The target is a GNAT family acetyltransferase from Trueperella.

Target sequence: MLGASAAFWRLNAWGGEVLEREESPGLGLVLLGGEAGPTLIAYGEPGSAIPALTDLAGRGVIPARTMINREVYGALDEPLREHFGPNWGHAWDFFWADRPLAPVEHCDRVEFCAAGSAQMDGVREEIRAALLASNPISDAVGELDHLDWFFLRAPDGNIATVMGAEKVGEGIGFHGLGTVPDYRGNGYGGATMVGAVNAALERGAFIRFGVWAWNEGAMRLYTRLGITHDGAIISGRAEPFEELRGT

Starting binder: MIFKFIMEKGDKKITLTLEFDPKDKNVIDKAINLFEENAPTIKKVFSPDEMDDLFNQFILKAMEEVKEARKQ

Computed backbone of the complex, before any changes:
């Protein structure tokens, strides 16, 4: 299903001042304001999406970030790719859940630390080290202090897995799930995802996150856990990845 | 500059070659896309867990190479 009824658009059309919105069976489109610049989210059929994107470009609308389905991206001509980019790539698939998952071994051991809490002060460097060891290119690296964190300790007391979380409209977005290599093969990644999903759904209407399009292993795991795999997406950004990681 | 990342398993070898200008701010974006472009080939040799490790190793090494190149 494409357009404004698609889960990708509905669950991502939140989280900022709405500057523009278009909803139809062929296209869900929203331009969200933000301190880093506007974010454009569009999901639809090329026949509906291309005219809308052309109109935005013709009016000089320049998003800091653009997220669209890969079918639409494939239909963009070079001027539109340049306008809504130029930094395209980072293809990813959309995942979401709005109901608790069946428990798995270790999921009851998942811990939570809120951004800015005294608990976070105590574990910050452990979380940073685990994230850098497991998922160093995650956008969560630059947002460590802004995010809430789920994590799981192995029996030796060390953090084996980490995952960042933030409120996104009525839901919770996940970032940066990583299993420290020495602790792989113990089910900790799946346990952390299940524990985090079930905990997050007590406070949000849904959870959502992205998986690299090449990472079929992660996709199979999350699907097996009962998370909905929905949407083939690609991102375009005005700024390079290195700038987004920042300091 | 040229950075080569070699992935080996048994007799099979896949090399990712990252050509970059140390002043280019887009090098890591290019590295991510290079891995993505080669993922269909890599998965014929390596398991999903191995691909996760190789991606992280490749990107970390690319970051180190860029950082080192910029010191000169």
């Amino acid at each position: 299903m494409l357009g404004a009824s698609a889960a990708f658009w509905r669950l991502n059309a939140w989280g900022g001042e709405v500057l523009e919105r278009e909803e139809s069976p062929g296209l869900g489109l929203v331009l969200l304001g933000g301190e880093a610049g506007p974010t454009l989210i569009a999901y639809g059929e090329p026949g509906s999406a291309i005219p809308a994107l052309t109109d935005l470009a013709g009016r000089g609308v320049i998003p800091a970030r653009t997220m669209i389905n890969r079918e639409v991206y494939g239909a963009l001509d070079e001027p539109l790719r340049e306008h809504f980019g130029p930094n395209w790539g980072h293809a990813w698939d959309f995942f979401w859940a709005d109901r608790p998952l069946a428990p798995v071994e270790h999921c009851d051991r998942v811990e939570f630390c809120a951004a800015g809490s005294a608990q976070m002060d105590g574990v910050r460097e452990e979380i940073r080290a685990a994230l850098l060891a497991s998922n160093p290119i995650s956008d969560a690296v630059g947002e460590l202090d802004h995010l809430d964190w789920f994590f799981l300790r192995a029996p030796d007391g060390n953090i084996a897995t980490v995952m960042g979380a933030e409120k996104v409209g009525e839901g919770i977005g996940f970032h940066g799930l990583g299993t420290v290599p020495d602790y792989r093969g113990n089910g900790y990644g799946g346990a952390t995802m299940v524990g985090a999903v079930n905990a997050a759904l007590e406070r949000g209407a849904f959870i959502r996150f992205g998986v690299w399009a090449w990472n079929e292993g992660a996709m199979r795991l999350y699907t097996r856990l009962g998370i909905t795999h929905d949407g083939a997406i690609i991102s375009g950004r005005a700024e390079p990845f290195e700038e987004l990681r920042g300091t | 500059m040229i950075f080569k990342f070699i992935m080996e398993k048994g007799d099979k070898k896949i090399t990712l070659t990252l050509e970059f200008d140390p002043k280019d701010k887009n090098v890591i974006d290019k590295a991510i896309n290079l891995f993505e472009e080669n993922a269909p080939t890599i998965k014929k040799v390596f398991s999903p867990d191995e691909m996760d490790d190789l991606f992280n190793q490749f990107i970390l090494k690319a970051m180190e190479e860029v950082k080192e190149a910029r010191k000169q």

All structures and binding outcomes described here come from computational prediction, and none has been measured.

## Step 1: D24Y, D29I and L60I

Binder Asp24 grazes target Glu242, and binder Leu60 rests on target Pro136. Asp29, in the binder's first helix, hydrogen-bonds to the target's His90 and Phe241 backbone.

Together the replacements are predicted to be damaging, so the starting design remains the template, the design on which the next step builds. Ile60 still meets Pro136, but the nonpolar Ile29 loses both hydrogen bonds, a likely cost.

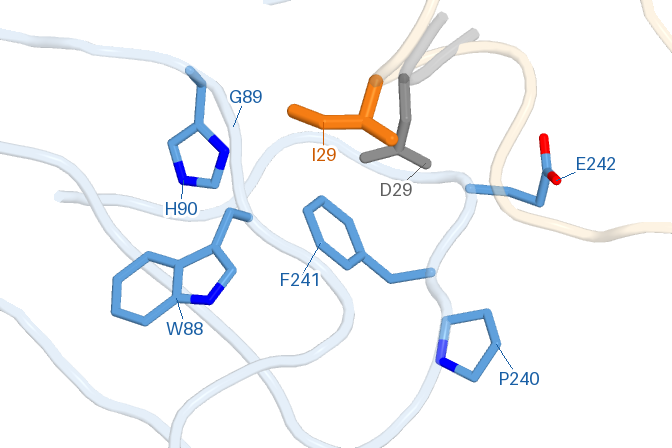
D29I, with the old side chain gray, the new one orange and target residues, including His90 and Phe241, blue. Each close-up shows one of several predicted models, with close polar atoms joined by dashes; a bond that most other predictions lack is treated as absent in the text.

## Step 2: D52E

Asp52, in the binder's second helix, hydrogen-bonds to target Asn215.

The variant is predicted to bind better and becomes the template. Glu52 keeps that bond, lies against target Trp214 and forms a salt bridge with target Arg184. Its extra methylene probably supplies useful reach while preserving the charge.

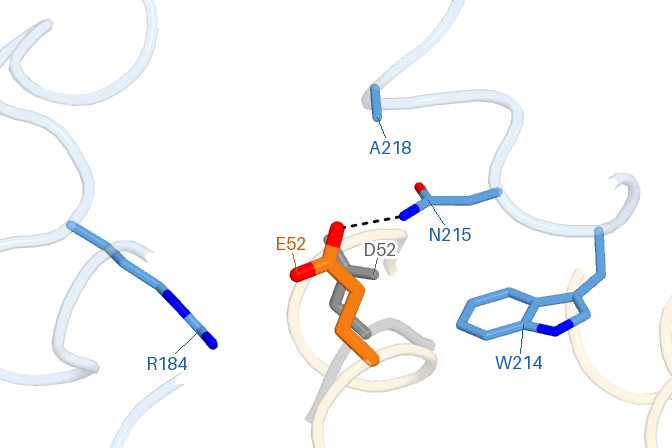
D52E beside target Arg184, Trp214 and Asn215.

## Step 3: M51V, E52S and N56I

Binder Met51 touches target Trp214, Glu52 makes the contacts just described, and binder Asn56 sits against target Pro136.

Predicted binding is much worse, and the template stays. Val51 and Ile56 keep their partners, whereas the short Ser52 retains only Trp214. Losing the links to Arg184 and Asn215 may contribute, though no replacement is isolated.

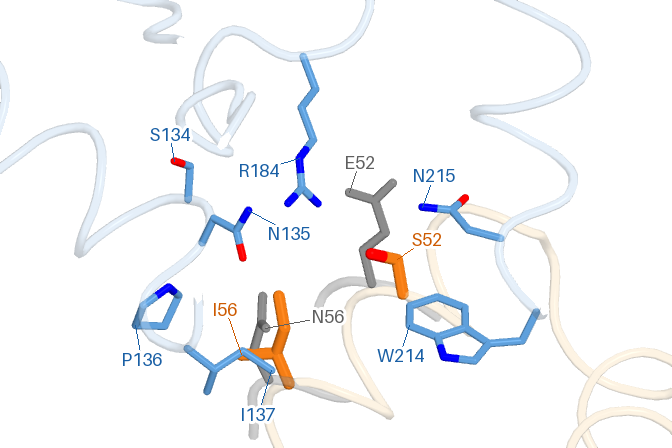
N56I and E52S near target Pro136, Arg184 and Asn215.

## Step 4: N26Y and F55L

Asn26, in a binder loop, only brushes target Asn87 and Pro240. Binder Phe55 nestles among target Ile137, Trp212 and Trp214.

The pair is predicted to be very damaging and is dropped. Tyr26 gains contacts, but Leu55 no longer reaches Trp212, suggesting that this hydrophobic patch needs the larger, aromatic side chain.

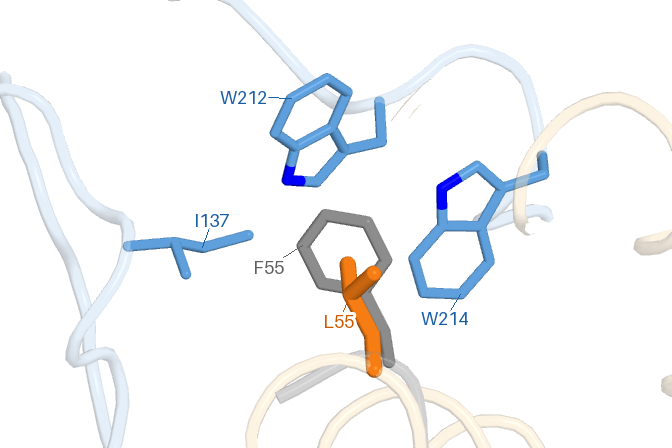
F55L among target Ile137, Trp212 and Trp214.

## Step 5: E36G

Binder Glu36 makes only glancing contact with target Ala91, Ala213 and Trp214.

Glycine is predicted to be tolerated, with no clear gain, so the template is unchanged. Target His90 now hydrogen-bonds to binder Asn33 instead of Asp29. The glutamate side chain seems to contribute little here.

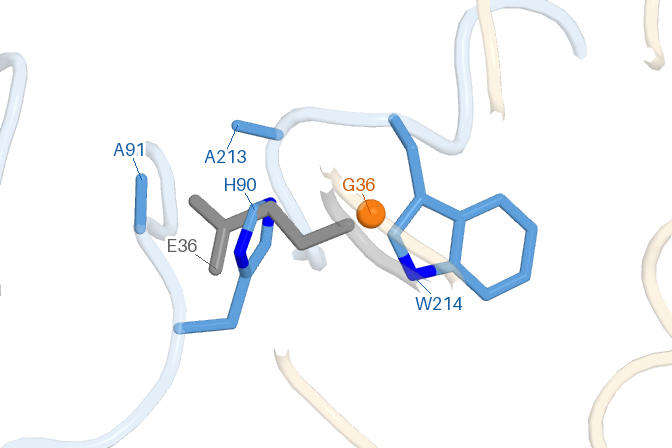
E36G near target His90, Ala91 and Trp214.

## Step 6: E8K, N26F and P48D

Glu8, on a binder strand, has no lasting target contact. Binder Asn26 skims target Asn87 and Pro240, and binder Pro48 touches target Gly217.

This combination is predicted to be advantageous, and all three replacements enter the template. Phe26 spreads its ring over target Asn87, Ala238, Glu239 and Pro240, while Asp48 adds a salt bridge to target Arg220. Either could explain the gain; Lys8 finds no steady partner.

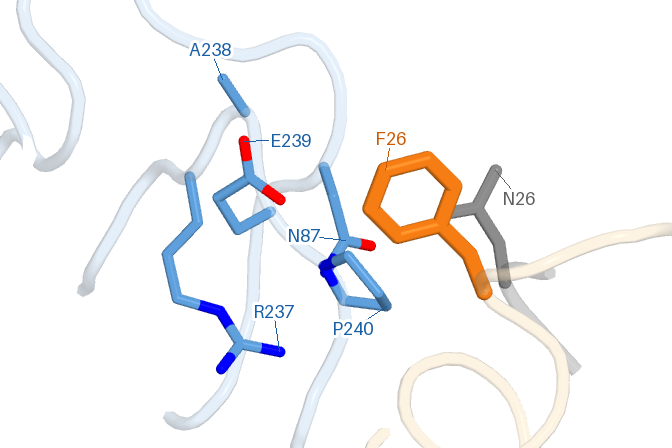
N26F beside target Asn87, Glu239 and Pro240.

## Step 7: M51I and E52Q

Binder Met51 and Glu52 both lean on target Trp214, and Glu52 hydrogen-bonds to target Asn215.

The variant is predicted to bind worse and is set aside. Ile51 still touches Trp214; Gln52 keeps the hydrogen bond but leaves the ring. That lost contact, the missing charge or the branching of isoleucine within a helix could be responsible.

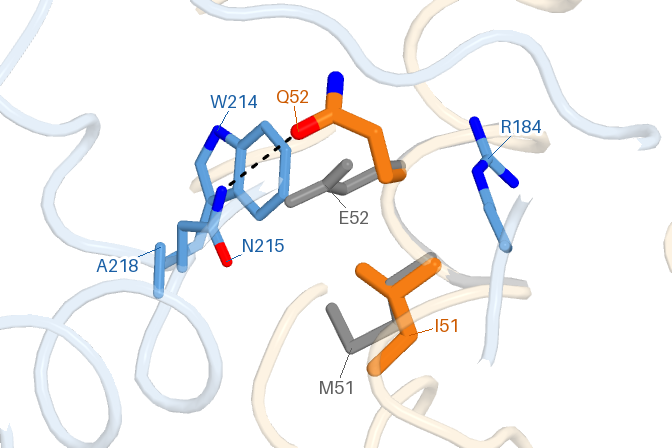
E52Q and M51I near target Trp214 and Asn215.

## Step 8: F35N and E52M

Binder Phe35 lies against target Trp214, as does Glu52 with its bond to target Asn215.

Predicted binding falls sharply, and neither replacement is kept. The binder cannot be placed reliably, so its new contacts are unknown. Plausibly, asparagine covers the tryptophan poorly and methionine cannot replace the hydrogen bond.

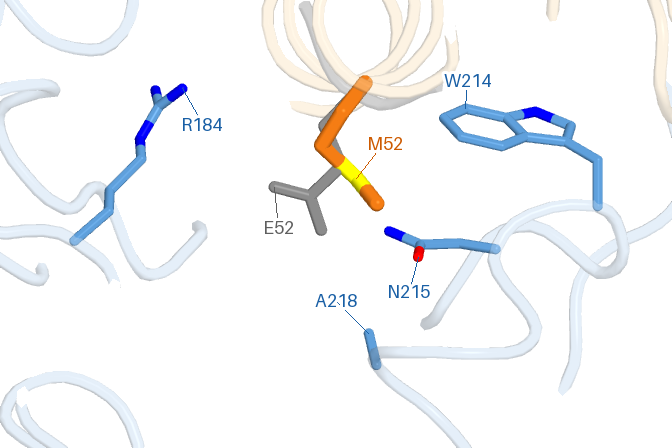
E52M with target Arg184, Trp214 and Asn215.

## Step 9: D29L, E36D and D49S

In this template, binder Asp29 hydrogen-bonds to the target's Asn87, His90 and Phe241 backbone. Binder Glu36 bonds to the backbone of target Ala91, and binder Asp49 touches target Arg184.

These replacements are predicted to be severely damaging and are discarded. No dependable bound arrangement emerges. Leucine cannot sustain the hydrogen bonds of Asp29, a suspected cause that agrees with step 1.

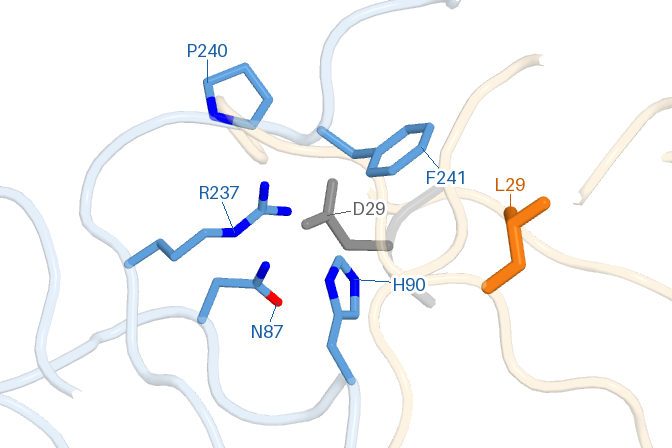
D29L, overlaid on the template's pose, near target Asn87, His90 and Phe241.

## Step 10: E37D

Binder Glu37 has no steady partner on the target.

Predicted binding is essentially unchanged, and the template keeps glutamate. Asp37 also stays out of contact, which probably explains why shortening this acid matters so little.

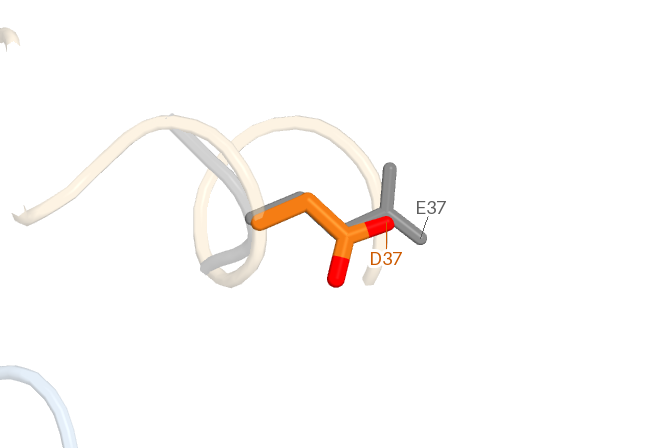
E37D, with no target residue near enough to draw.

## Step 11: I28V

Binder Ile28 rests against target Phe241.

The replacement is predicted to be tolerated but is not carried forward. Val28 touches target Glu242 instead, so the contact between this position and Phe241 appears dispensable.

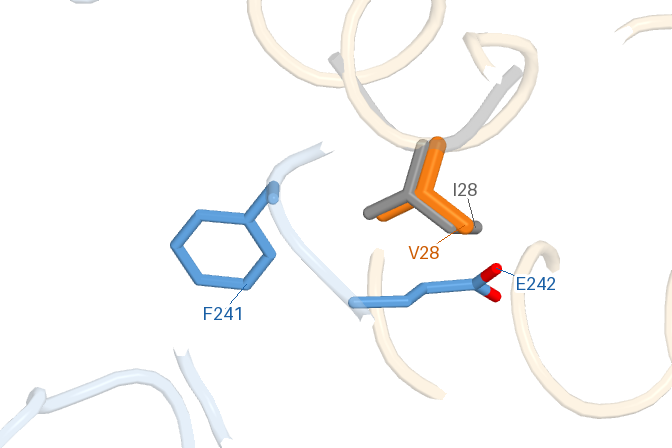
I28V beside target Phe241 and Glu242.

## Step 12: A39W

The methyl group of binder Ala39 meets target Trp214.

With tryptophan, the design is predicted to bind worse, so alanine stays. Trp39 reaches target Glu216 as well as Trp214, but binder Asp29 loses its bond to target His90. The bulky ring may nudge the first helix out of position.

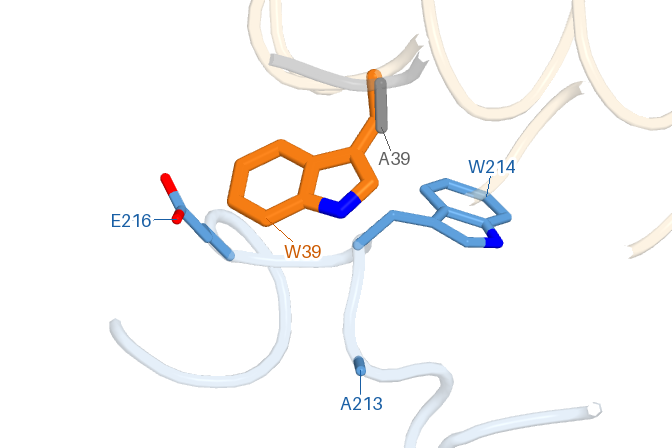
A39W against target Trp214 and Glu216.

## Step 13: I28R and K61S

Binder Ile28 contacts target Phe241, while binder Lys61 makes no consistent contact.

The pair is predicted to be advantageous and joins the template. Arg28 only grazes the target, and Ser61 has no steady partner. Elsewhere, binder Lys25 gains a salt bridge to target Glu239 and binder Asn56 reaches target Ile137, although packing around Phe241 thins. The contacts of the new residues do not explain the gain, which may be indirect.

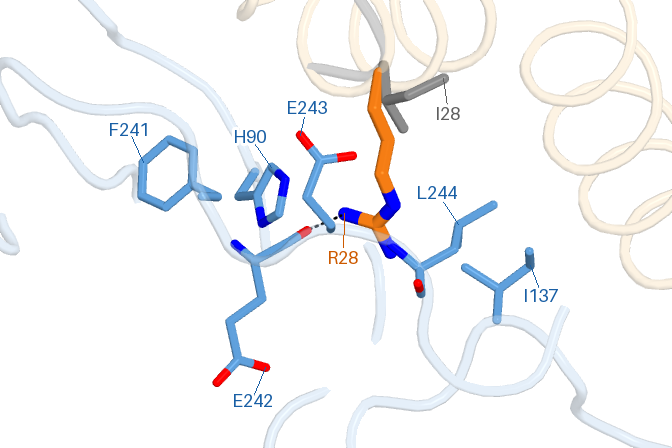
I28R near target His90, Ile137 and Glu242.

## Step 14: E36M, M51H and N56F

Binder Glu36 now hydrogen-bonds to the backbone of target Trp214, a residue that binder Met51 also touches. Binder Asn56 lies on target Pro136 and Ile137.

The variant is predicted to bind far worse and is not kept. Its placement is too uncertain to read contacts from. A more polar residue at 51 or crowding at 56 might be the cause.

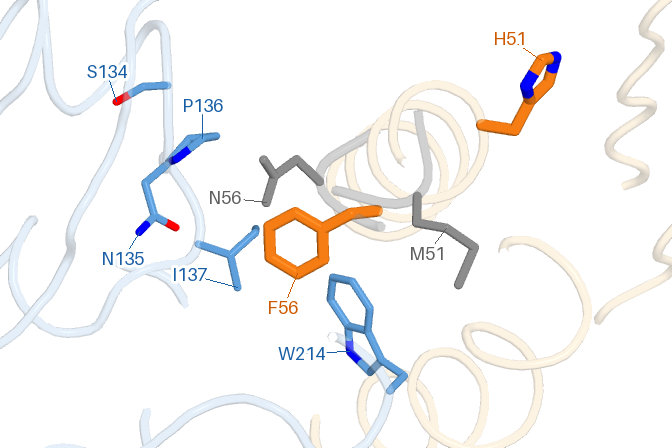
N56F and M51H, overlaid on the template's pose, near target Pro136, Ile137 and Trp214.

## Step 15: R28Y and M51L

Binder Arg28 lightly brushes target His90, Ile137 and Glu242, and binder Met51 sits on target Trp214.

The changes are predicted to be damaging, leaving the template as it is. Tyr28 lies along target Glu242, Glu243 and Leu244, and Leu51 retains Trp214, but binder Lys43 and Asp49 lose their packing against target Glu216 and Arg184, respectively. Those losses may outweigh the gains, or flexible methionine may simply fit better.

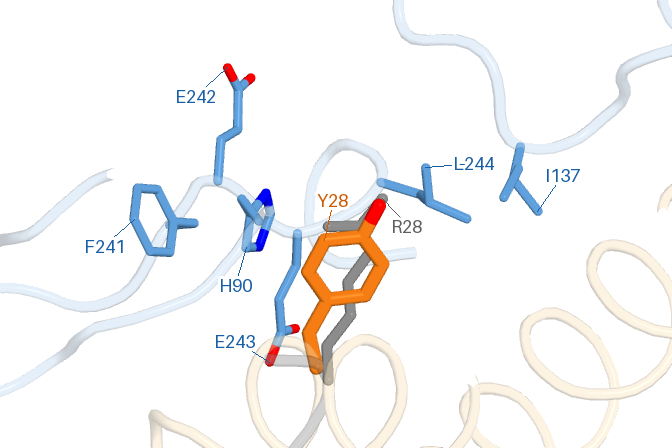
R28Y beside target Glu242, Glu243 and Leu244.

## The resulting design

The best design comes from step 13 and carries E8K, N26F, I28R, P48D, D52E and K61S. It is predicted to bind far better than the starting binder, with a confidently modelled interface.

Final binder: MIFKFIMKKGDKKITLTLEFDPKDKFVRDKAINLFEENAPTIKKVFSDDEMEDLFNQFILSAMEEVKEARKQ

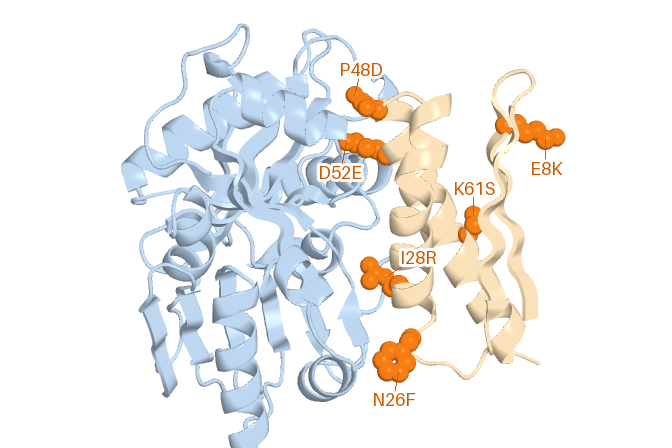
The final complex, with the target pale blue, the binder pale orange and the replaced side chains as orange spheres.

The predictions favor a hydrophobic center: binder Phe35, a small Ala39, Met51 and an aromatic Phe55 around target Trp214, binder Ile32 on target Trp212, and binder Ile59 and Leu60 on target Ile137.

Around it, they favor acidic binder residues: Asp29 for hydrogen bonds to target Asn87, His90 and Phe241, and Glu52 for reach to target Trp214 and Asn215. Only D52E shows a predicted benefit in isolation. Binder Phe26 on target Pro240, and binder Asp48 facing target Arg220, belong to a favorable combination, as does Arg28.

The predictions disfavor tryptophan at binder position 39. On the less direct evidence of combined replacements, they also argue against nonpolar residues at 29, removing the rings at 35 or 55, replacing Met51, hydrophobic bulk at 56 and losing the acid at 52.